The target is a DUF4440 domain-containing protein from Ferruginibacter.

Target sequence: MRRKKFYFLLMPFFLLTACYQTAGIKDATEQKAEMIAAEISFSEMSKQKGTRAAFMQFIDSNGVLLRPNCFPLVGADAIDFISQSNDTAYTMIWQPKGGNIAASGELGYTFGVYSVLPKNKVAAMHGTYVNIWKKQVNGSWKLLLDSGNEGIDIQK

Starting minibinder sequence: PDPMAALVRLFEPYGYKDPEAQVRYLGMFSRPELIMLEKRMLDRVEPEDRERVREIFRRAMER

Folding the sequences together gives this model.
């Protein structure tokens, strides 16, 4: 007699499941957009004000730099490395190719290609990178980790 | 932090005048993420910008 009772019992369960999934996804997407915008701003500052200034602005006080022929540069050592760098002979820019963010929305990564454009007209150099980002309590994003690889040829 | 401000900053280096860069950056998002971001952006832009925003998101989703 009553196929309706069977369908009625399934509807409430289905609605609860859909509500659960929707609530869990919302915040991560907007935070991912913020993180990628921070990545783009970081590259734009390097272009406009120099790579040293860009890293000093964005590096976390406990940030990490992974560099060729160096042990990991952590916190004060990373900041000292940045402060002593000389960026007057080149322009460095980068372009994110992708990234993702934890479901909680405050920690994520970006990766892409960087270019070093020497001011003396020699050929540009290219490499790949990864950045790890964290949203601070005040809502700004800071660079927790930067690492890169050298030696790609992106000429056609 | 205003979610709309984050979306504006995503396009700020290019504004609406470099649609190829905008499509490229949107390529870092999944289709469900793009659907949500488009809705949010259309709610915040002026009426004369809406068709350009829709076209950019359509191109990003076609990738």
């Amino acid at each position: 007699m009553r196929r309706k009772k069977f369908y009625f019992l399934l509807m409430p369960f289905f609605l609860l499941t859909a509500c659960y999934q929707t609530a869990g996804i919302k915040d991560a997407t907007e935070q991912k957009a913020e993180m990628i915008a921070a990545e783009i701003s970081f590259s734009e500052m390097s272009k406009q004000k120099g790579t040293r200034a860009a890293f000093m602005q964005f590096i976390d006080s406990n940030g990490v730099l992974l560099r060729p022929n160096c042990f990991p540069l952590v916190g004060a050592d990373a900041i000292d490395f940045i402060s002593q760098s000389n960026d007057t002979a080149y322009t460095m820019i980068w372009q994110p190719k992708g990234g993702n963010i934890a479901a909680s929305g405050e920690l994520g990564y970006t990766f892409g290609v960087y270019s070093v454009l020497p001011k003396n007209k020699v050929a540009a150099m290219h490499g790949t990178y990864v950045n790890i980002w964290k949203k601070q309590v005040n809502g700004s994003w800071k660079l927790l980790l930067d690492s890169g690889n050298e030696g790609i040829d992106i000429q056609k | 932090p205003d979610p709309m401000a984050a979306l504006v900053r995503l396009f700020e280096p290019y504004g609406y005048k470099d649609p190829e860069a905008q499509v490229r950056y949107l390529g870092m998002f999944s289709r469900p993420e793009l659907i949500m971001l488009e809705k949010r952006m259309l709610d915040r832009v002026e009426p004369e910008d809406r068709e350009r925003v829709r076209e950019i998101f359509r191109r990003a989703m076609e990738r």

All structures and binding changes described here are computed predictions, not experimental observations.

Trial 1 is A6G+M28K. Binder A6, in helix 1, rests against target E34. M28, in helix 2, lies against target I36, P96, K97 and G98, and its backbone hydrogen bonds to target K32. The pair is predicted to destabilize the complex greatly, and the variant cannot be placed reliably on the target. Lysine probably brings an unwelcome charge to a partly nonpolar patch flanked by lysines, while glycine may loosen helix 1.

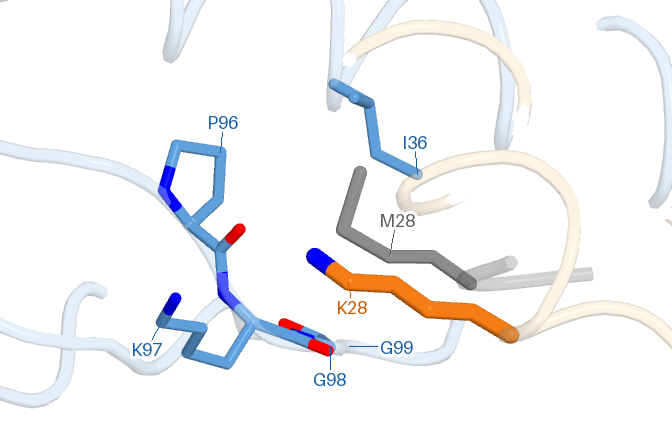
M28K by target I36, P96, K97, G98 and G99, with the variant overlaid on the earlier pose, the old side chain gray, the new one orange and target residues blue. In every panel, a dashed line is a polar contact in that particular model; the text goes by what most predictions agree on, which may be fewer bonds.

Trial 2 makes F29I+M36V in the starting design. The ring of binder loop residue F29 covers target K32, A33 and I36, and M36 in helix 3 touches target T29. The modelled interaction gets much weaker, with no dependable binding position. Both replacements are smaller, and isoleucine may be unable to cover the helix surface as a flat ring does.

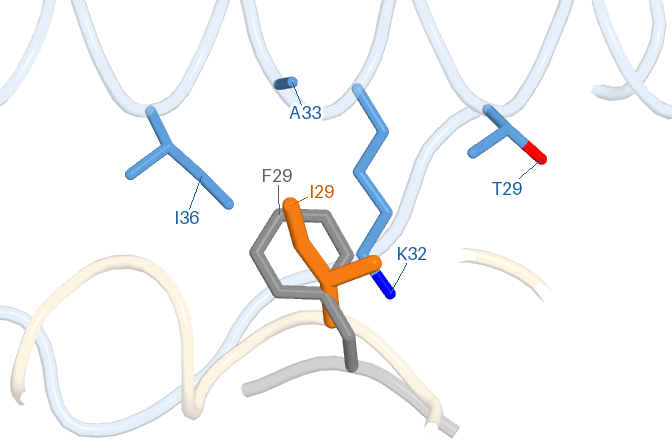
F29I with target T29, K32, A33 and I36.

Trial 3 tries P1K+F29L. Binder P1 only grazes target E34 and G139, while F29 sits on target K32, A33 and I36. The result is a predicted loss, and the binder's placement becomes uncertain. Two aliphatic substitutes for F29 have now fared poorly, which suggests that hydrophobicity alone is not enough there, although each came with a second edit.

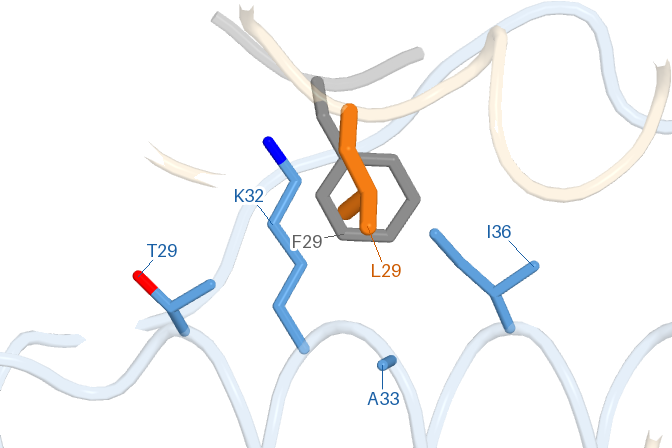
F29L with target T29, K32, A33 and I36.

Trial 4 combines R24Q+E33R. Binder R24 lies against target Q95, and binder E33 touches target T29 and forms a salt bridge with target K32. A large loss is predicted, leaving no trustworthy model of the complex. Charge reversal is a plausible cause, since arginine would face the lysine that glutamate attracted, but R24Q may contribute.

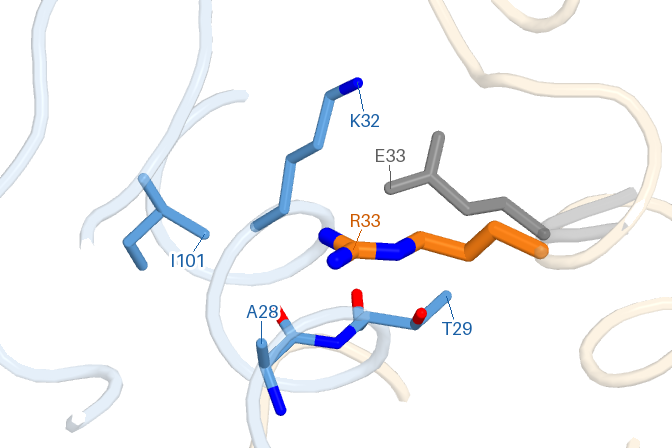
E33R by target A28, T29, K32 and I101, with the variant overlaid on the earlier pose.

Trial 5, A6P+L37G, changes two helical binder residues: A6, next to target E34, and L37, next to target T29. These edits are predicted to destabilize the complex, and no clear binding arrangement emerges. Proline lacks the amide hydrogen used in helical hydrogen bonds, and glycine adds flexibility while removing leucine's packing surface, so either could be responsible.

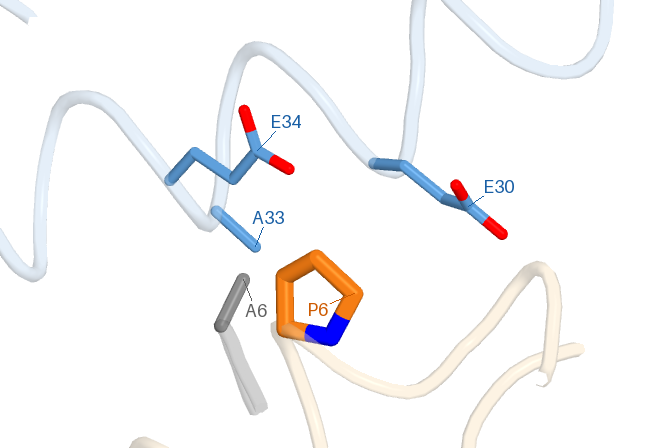
A6P with target E30, A33 and E34.

In trial 6 the edits are M28W+R40V. Binder M28 fits between target I36 and the P96 to G98 strand, and R40 in helix 3 makes a salt bridge with target E30. The modelled interaction weakens, and where the variant sits is unresolved. Tryptophan may be too bulky for a spot that suits a flexible methionine, and valine cannot pair with a carboxylate.

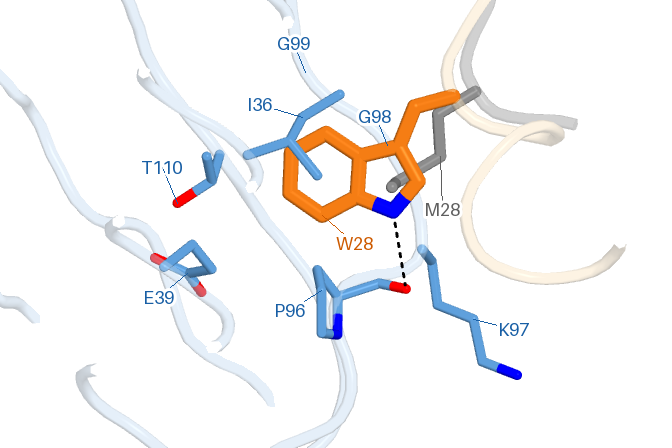
M28W with target I36, E39, P96, K97, G98, G99 and T110.

Trial 7 applies L7V+K39E to the starting design. Binder L7, in helix 1, just brushes target A33, and K39, in helix 3, has no lasting contact with the target. The predicted gain is large, and this variant becomes the current lead. V7 nestles against target A33 and E34, while E39 remains out of contact. Elsewhere, binder Y25 gains a hydrogen bond to the backbone of target A33 and packing against target I36, and binder L37 also reaches A33. The shorter valine may let the binder settle closer to the target helix, though an indirect effect of K39E cannot be excluded.

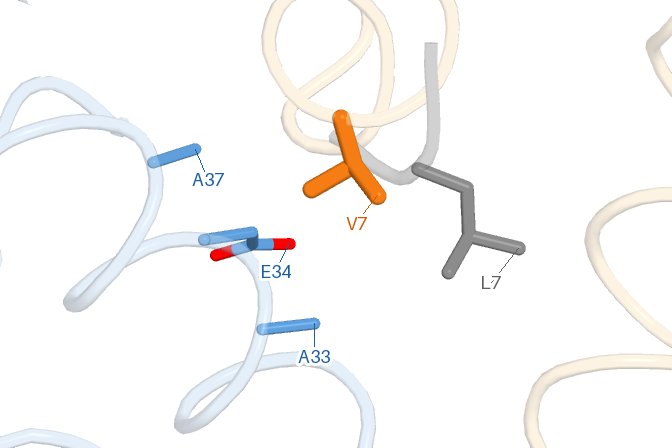
L7V with target A33, E34 and A37.

Trial 8 adds Y16A+R40Q to the current lead. Binder loop residue Y16 leans on target I40, and binder R40 both lies against and ion-pairs with target E30. The modelled interaction becomes much weaker. A16 loses touch with the target, and Q40 offers E30 a hydrogen bond in place of the salt bridge. Binder L10 also leaves target A37 and I40, and P3 leaves target E34, although A6 picks up E34 and Y25 picks up target P96. Reduced nonpolar cover on target I40 and the missing charge pair probably both count.

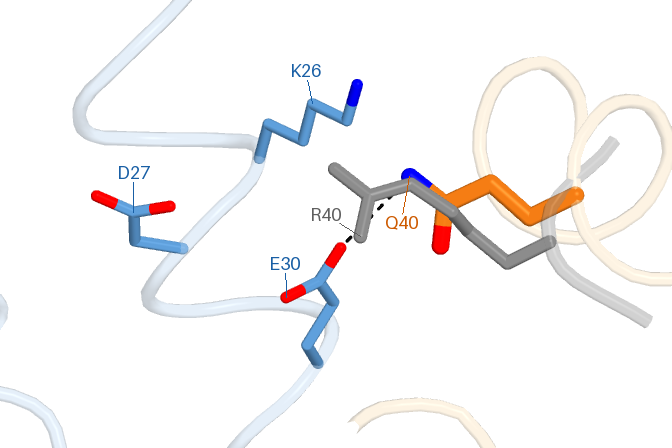
R40Q with target K26, D27 and E30.

Trial 9 is V7L+M28K. Binder V7 sits against target A33 and E34, and M28 bridges target I36 and the neighboring strand. The combination is predicted to destabilize the complex severely, and the binder finds no well-defined position. It reverses one edit from trial 7 and repeats the lysine from trial 1, so looser packing and a misplaced charge are both candidate explanations.

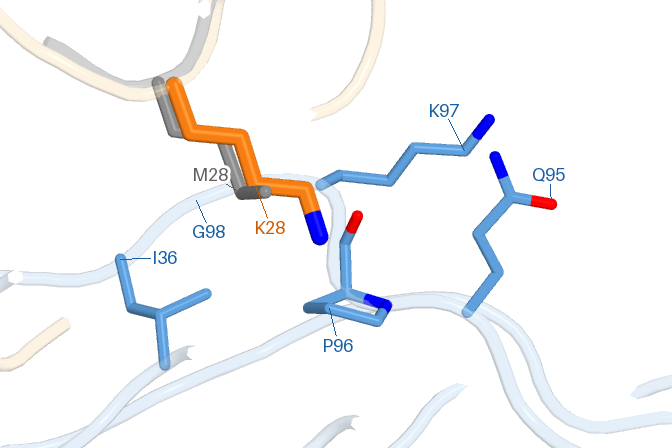
M28K by target I36, Q95, P96, K97 and G98, with the variant overlaid on the earlier pose.

Trial 10 changes helix 3 with L37Y+R40H. In the current lead, binder L37 contacts target A33 and R40 pairs with target E30. A heavy predicted loss follows, with no reliable geometry for the complex. Tyrosine may crowd the close approach to A33, and histidine, shorter than arginine and mostly neutral, is likely a poor partner for E30.

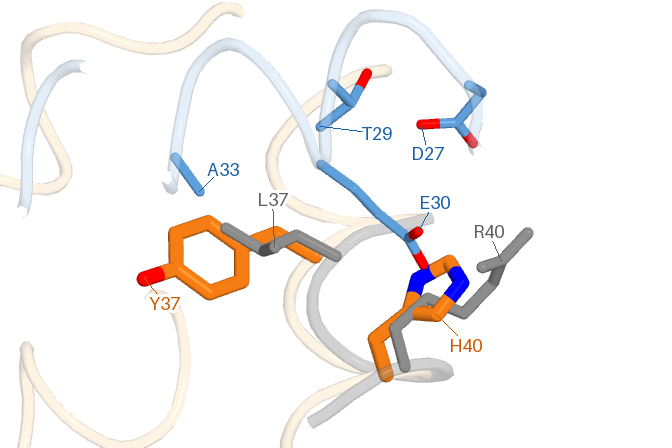
R40H and L37Y with target D27, T29, E30 and A33.

Trial 11 brings R24L+Y25R to helix 2. Binder R24 now only skims target Q95, whereas Y25 lies across target A33, I36 and I40 and hydrogen bonds to the A33 backbone. The modelled interaction weakens sharply. L24 makes no stable contact, and R25 retains only I40. Binder P3, L10 and L37 lose target E34, A37 and A33 respectively, while M36 gains target E30. A charged, flexible arginine seems ill suited to the nonpolar surface that the ring occupied.

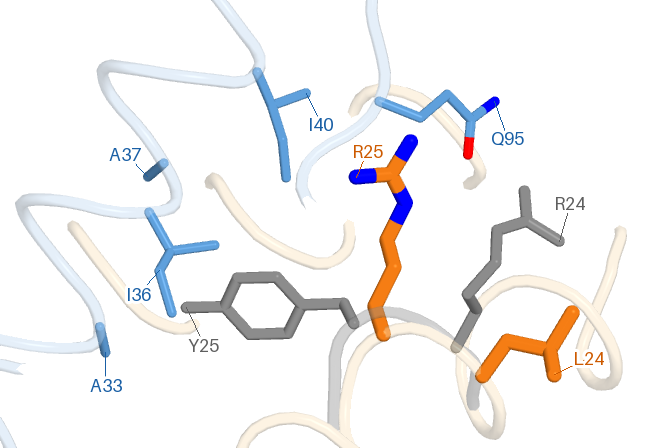
Y25R and R24L with target A33, I36, A37 and I40.

Trial 12 pairs Y25F+R63Q. Binder Y25 makes the ring contacts and backbone hydrogen bond just described, and the terminal R63 does not engage the target. The edits are predicted to stabilize the complex, and both carry forward into the current lead. F25 keeps target A33, I36 and I40 without the hydrogen bond, and Q63 stays off the interface. The ring therefore appears to matter more than the hydroxyl, which may cost more to bury than its bond repays. The contacts alone do not explain the gain or show which edit supplies it.

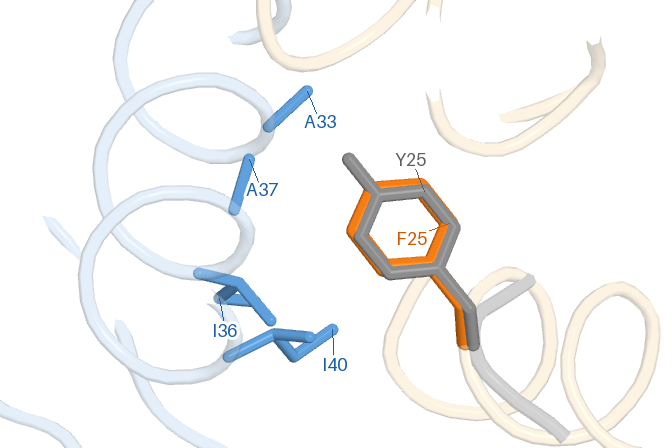
Y25F with target A33, I36, A37 and I40.

Trial 13 introduces P3W+L10R. Binder P3, just before helix 1, touches target E34 and K135, and L10 within that helix covers target A37 and I40. The predicted loss is large. W3 lies against target E30 and A33 and hydrogen bonds to E30, but R10 hardly reaches I40. Binder M4 comes off target E30, and V7 comes off target A33. Tryptophan may displace its neighbors, while arginine probably cannot replace leucine on a nonpolar patch.

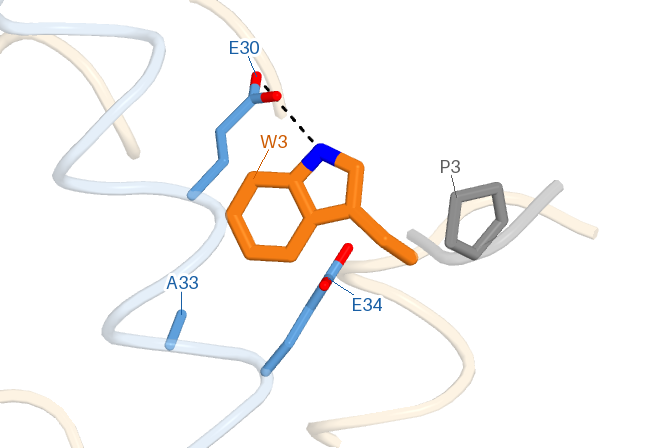
P3W by target E30, A33 and E34, with the old binder overlaid on the new pose.

Trial 14 makes M4A+F25L. Binder M4 lies along target E30 and E34, and F25 spans target A33, I36 and I40. The modelled interaction gets far weaker. A4 no longer holds a contact, L25 keeps only I40, and the binder shifts on the target. Binder V7 and L37 lose target A33 and P3 loses target E34, while A6 gains E34 and L10 gains target I36. Like arginine, leucine covers less of this surface than the ring did, which points to a need for aromatic shape, though trimming M4 may add to the loss.

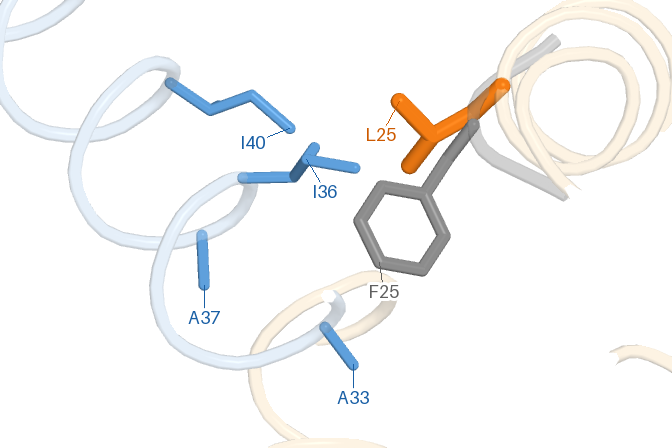
F25L with target A33, I36, A37 and I40.

Trial 15, P3Y+M4H, alters adjacent binder residues: P3, against target E34 and K135, and M4, against target E30 and E34. It is predicted to destabilize the complex substantially. Y3 makes only glancing contact with E34, H4 makes none that persists, and binder L10 slips off target A37. The rings seem to fit along these glutamates less well than compact proline and pliable methionine.

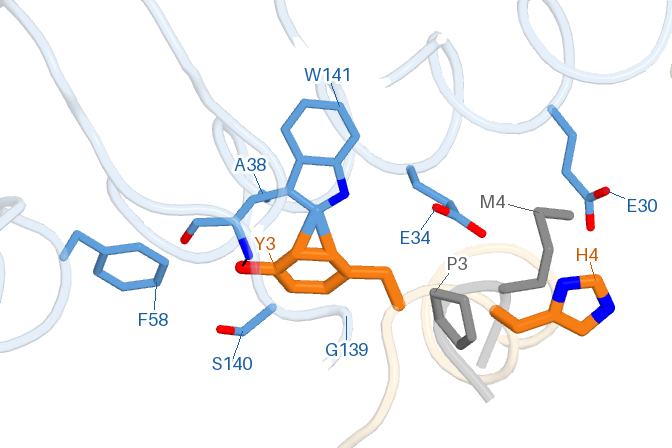
P3Y and M4H with target E30, E34, A38, F58, G139, S140 and W141.

Trial 16 tries P3M+M36H. Binder P3 rests on target E34 and K135, and M36 makes only faint contact with target D27 and T29. The outcome is a predicted loss. M3 keeps E34 but not K135, while H36 touches target K26 and T29 and hydrogen bonds to the K26 backbone. The added contacts do not bring a net benefit. Every replacement of P3 has accompanied a loss, so proline's rigidity may help position the start of helix 1.

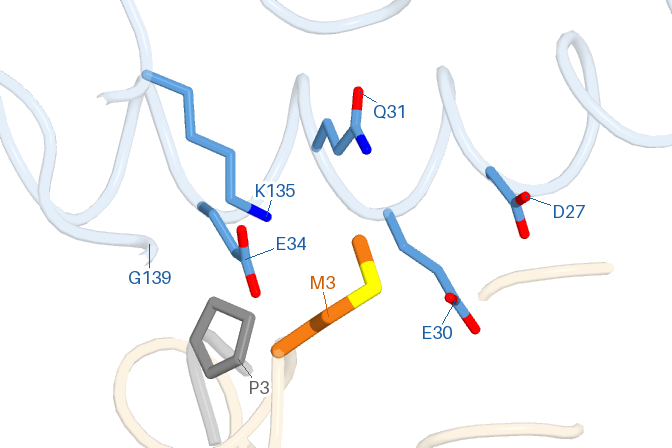
P3M with target D27, E30, Q31, E34, K135 and G139.

Trial 17 is Y14R+M36I. Binder Y14 is a loop residue with no consistent target contact, and M36 lightly brushes target D27 and T29. The modelled interaction gets stronger, and the variant takes over as the current lead. R14 stays clear of the target, while I36 settles against target T29. Isoleucine may present a firmer nonpolar surface than methionine, though Y14R could act indirectly. The similar valine was part of a loss in trial 2, but it is shorter and came with the removal of the F29 ring.

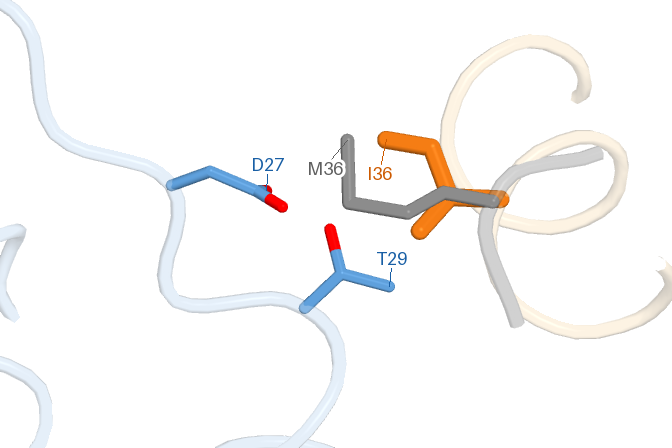
M36I with target D27 and T29.

Trial 18 makes A6G+R40G. Binder A6 is at the edge of contact with target A37, and R40 lies against target E30, forming a salt bridge. A large loss is predicted, and the variant has no convincing placement. Glycine removes the charge pair and may loosen both helices. Valine, glutamine and histidine at position 40 also accompanied losses, consistent with a need for a long, positive side chain.

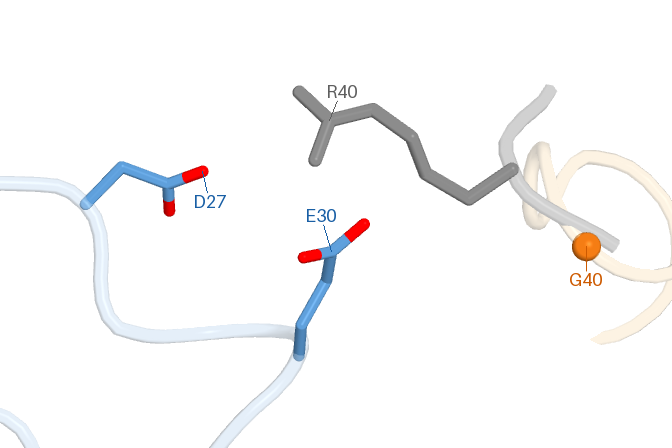
R40G by target D27 and E30, with the variant overlaid on the earlier pose.

The best design overall is the one from trial 17, carrying L7V+Y14R+Y25F+M36I+K39E+R63Q. Its interface is modelled with confidence, and its predicted binding is much stronger than that of the starting design.

Final sequence: PDPMAAVVRLFEPRGYKDPEAQVRFLGMFSRPELIILEERMLDRVEPEDRERVREIFRRAMEQ

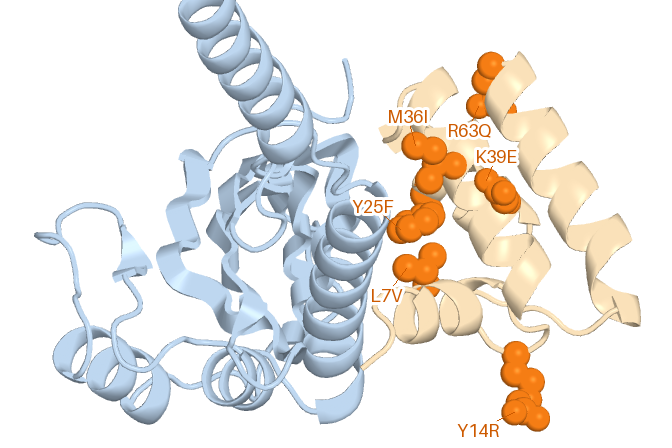
The whole final complex, with the target pale blue, the binder pale orange and side chains that differ from the start as orange spheres.

The predictions favor a binder that closely covers the nonpolar face of the target helix, formed by A33, I36, A37 and I40. On the binder, that means phenylalanine at 25 and 29, a compact valine at 7, leucine at 10 and 37, and tyrosine at 16. A flexible M28 extends the cover to the target's P96 to G98 strand, with its backbone bonded to target K32. Toward the start of the target helix, binder I36 meets target T29, and P3 and M4 lie by target E30, with P3 also reaching target E34. The favored charge pairs are binder E33 with target K32 and binder R40 with target E30.

The predictions argue against positive charges at binder positions 10, 25, 28 and 33, aliphatic substitutes for the rings at 25 and 29, bulky rings at 3, 28 and 37, removal of R40, and glycine or proline at the helical positions tried. Because the edits all came in pairs, these single-position preferences are inferences. Overall, close nonpolar fit and matched charges fare better in the predictions than extra hydrogen bonds.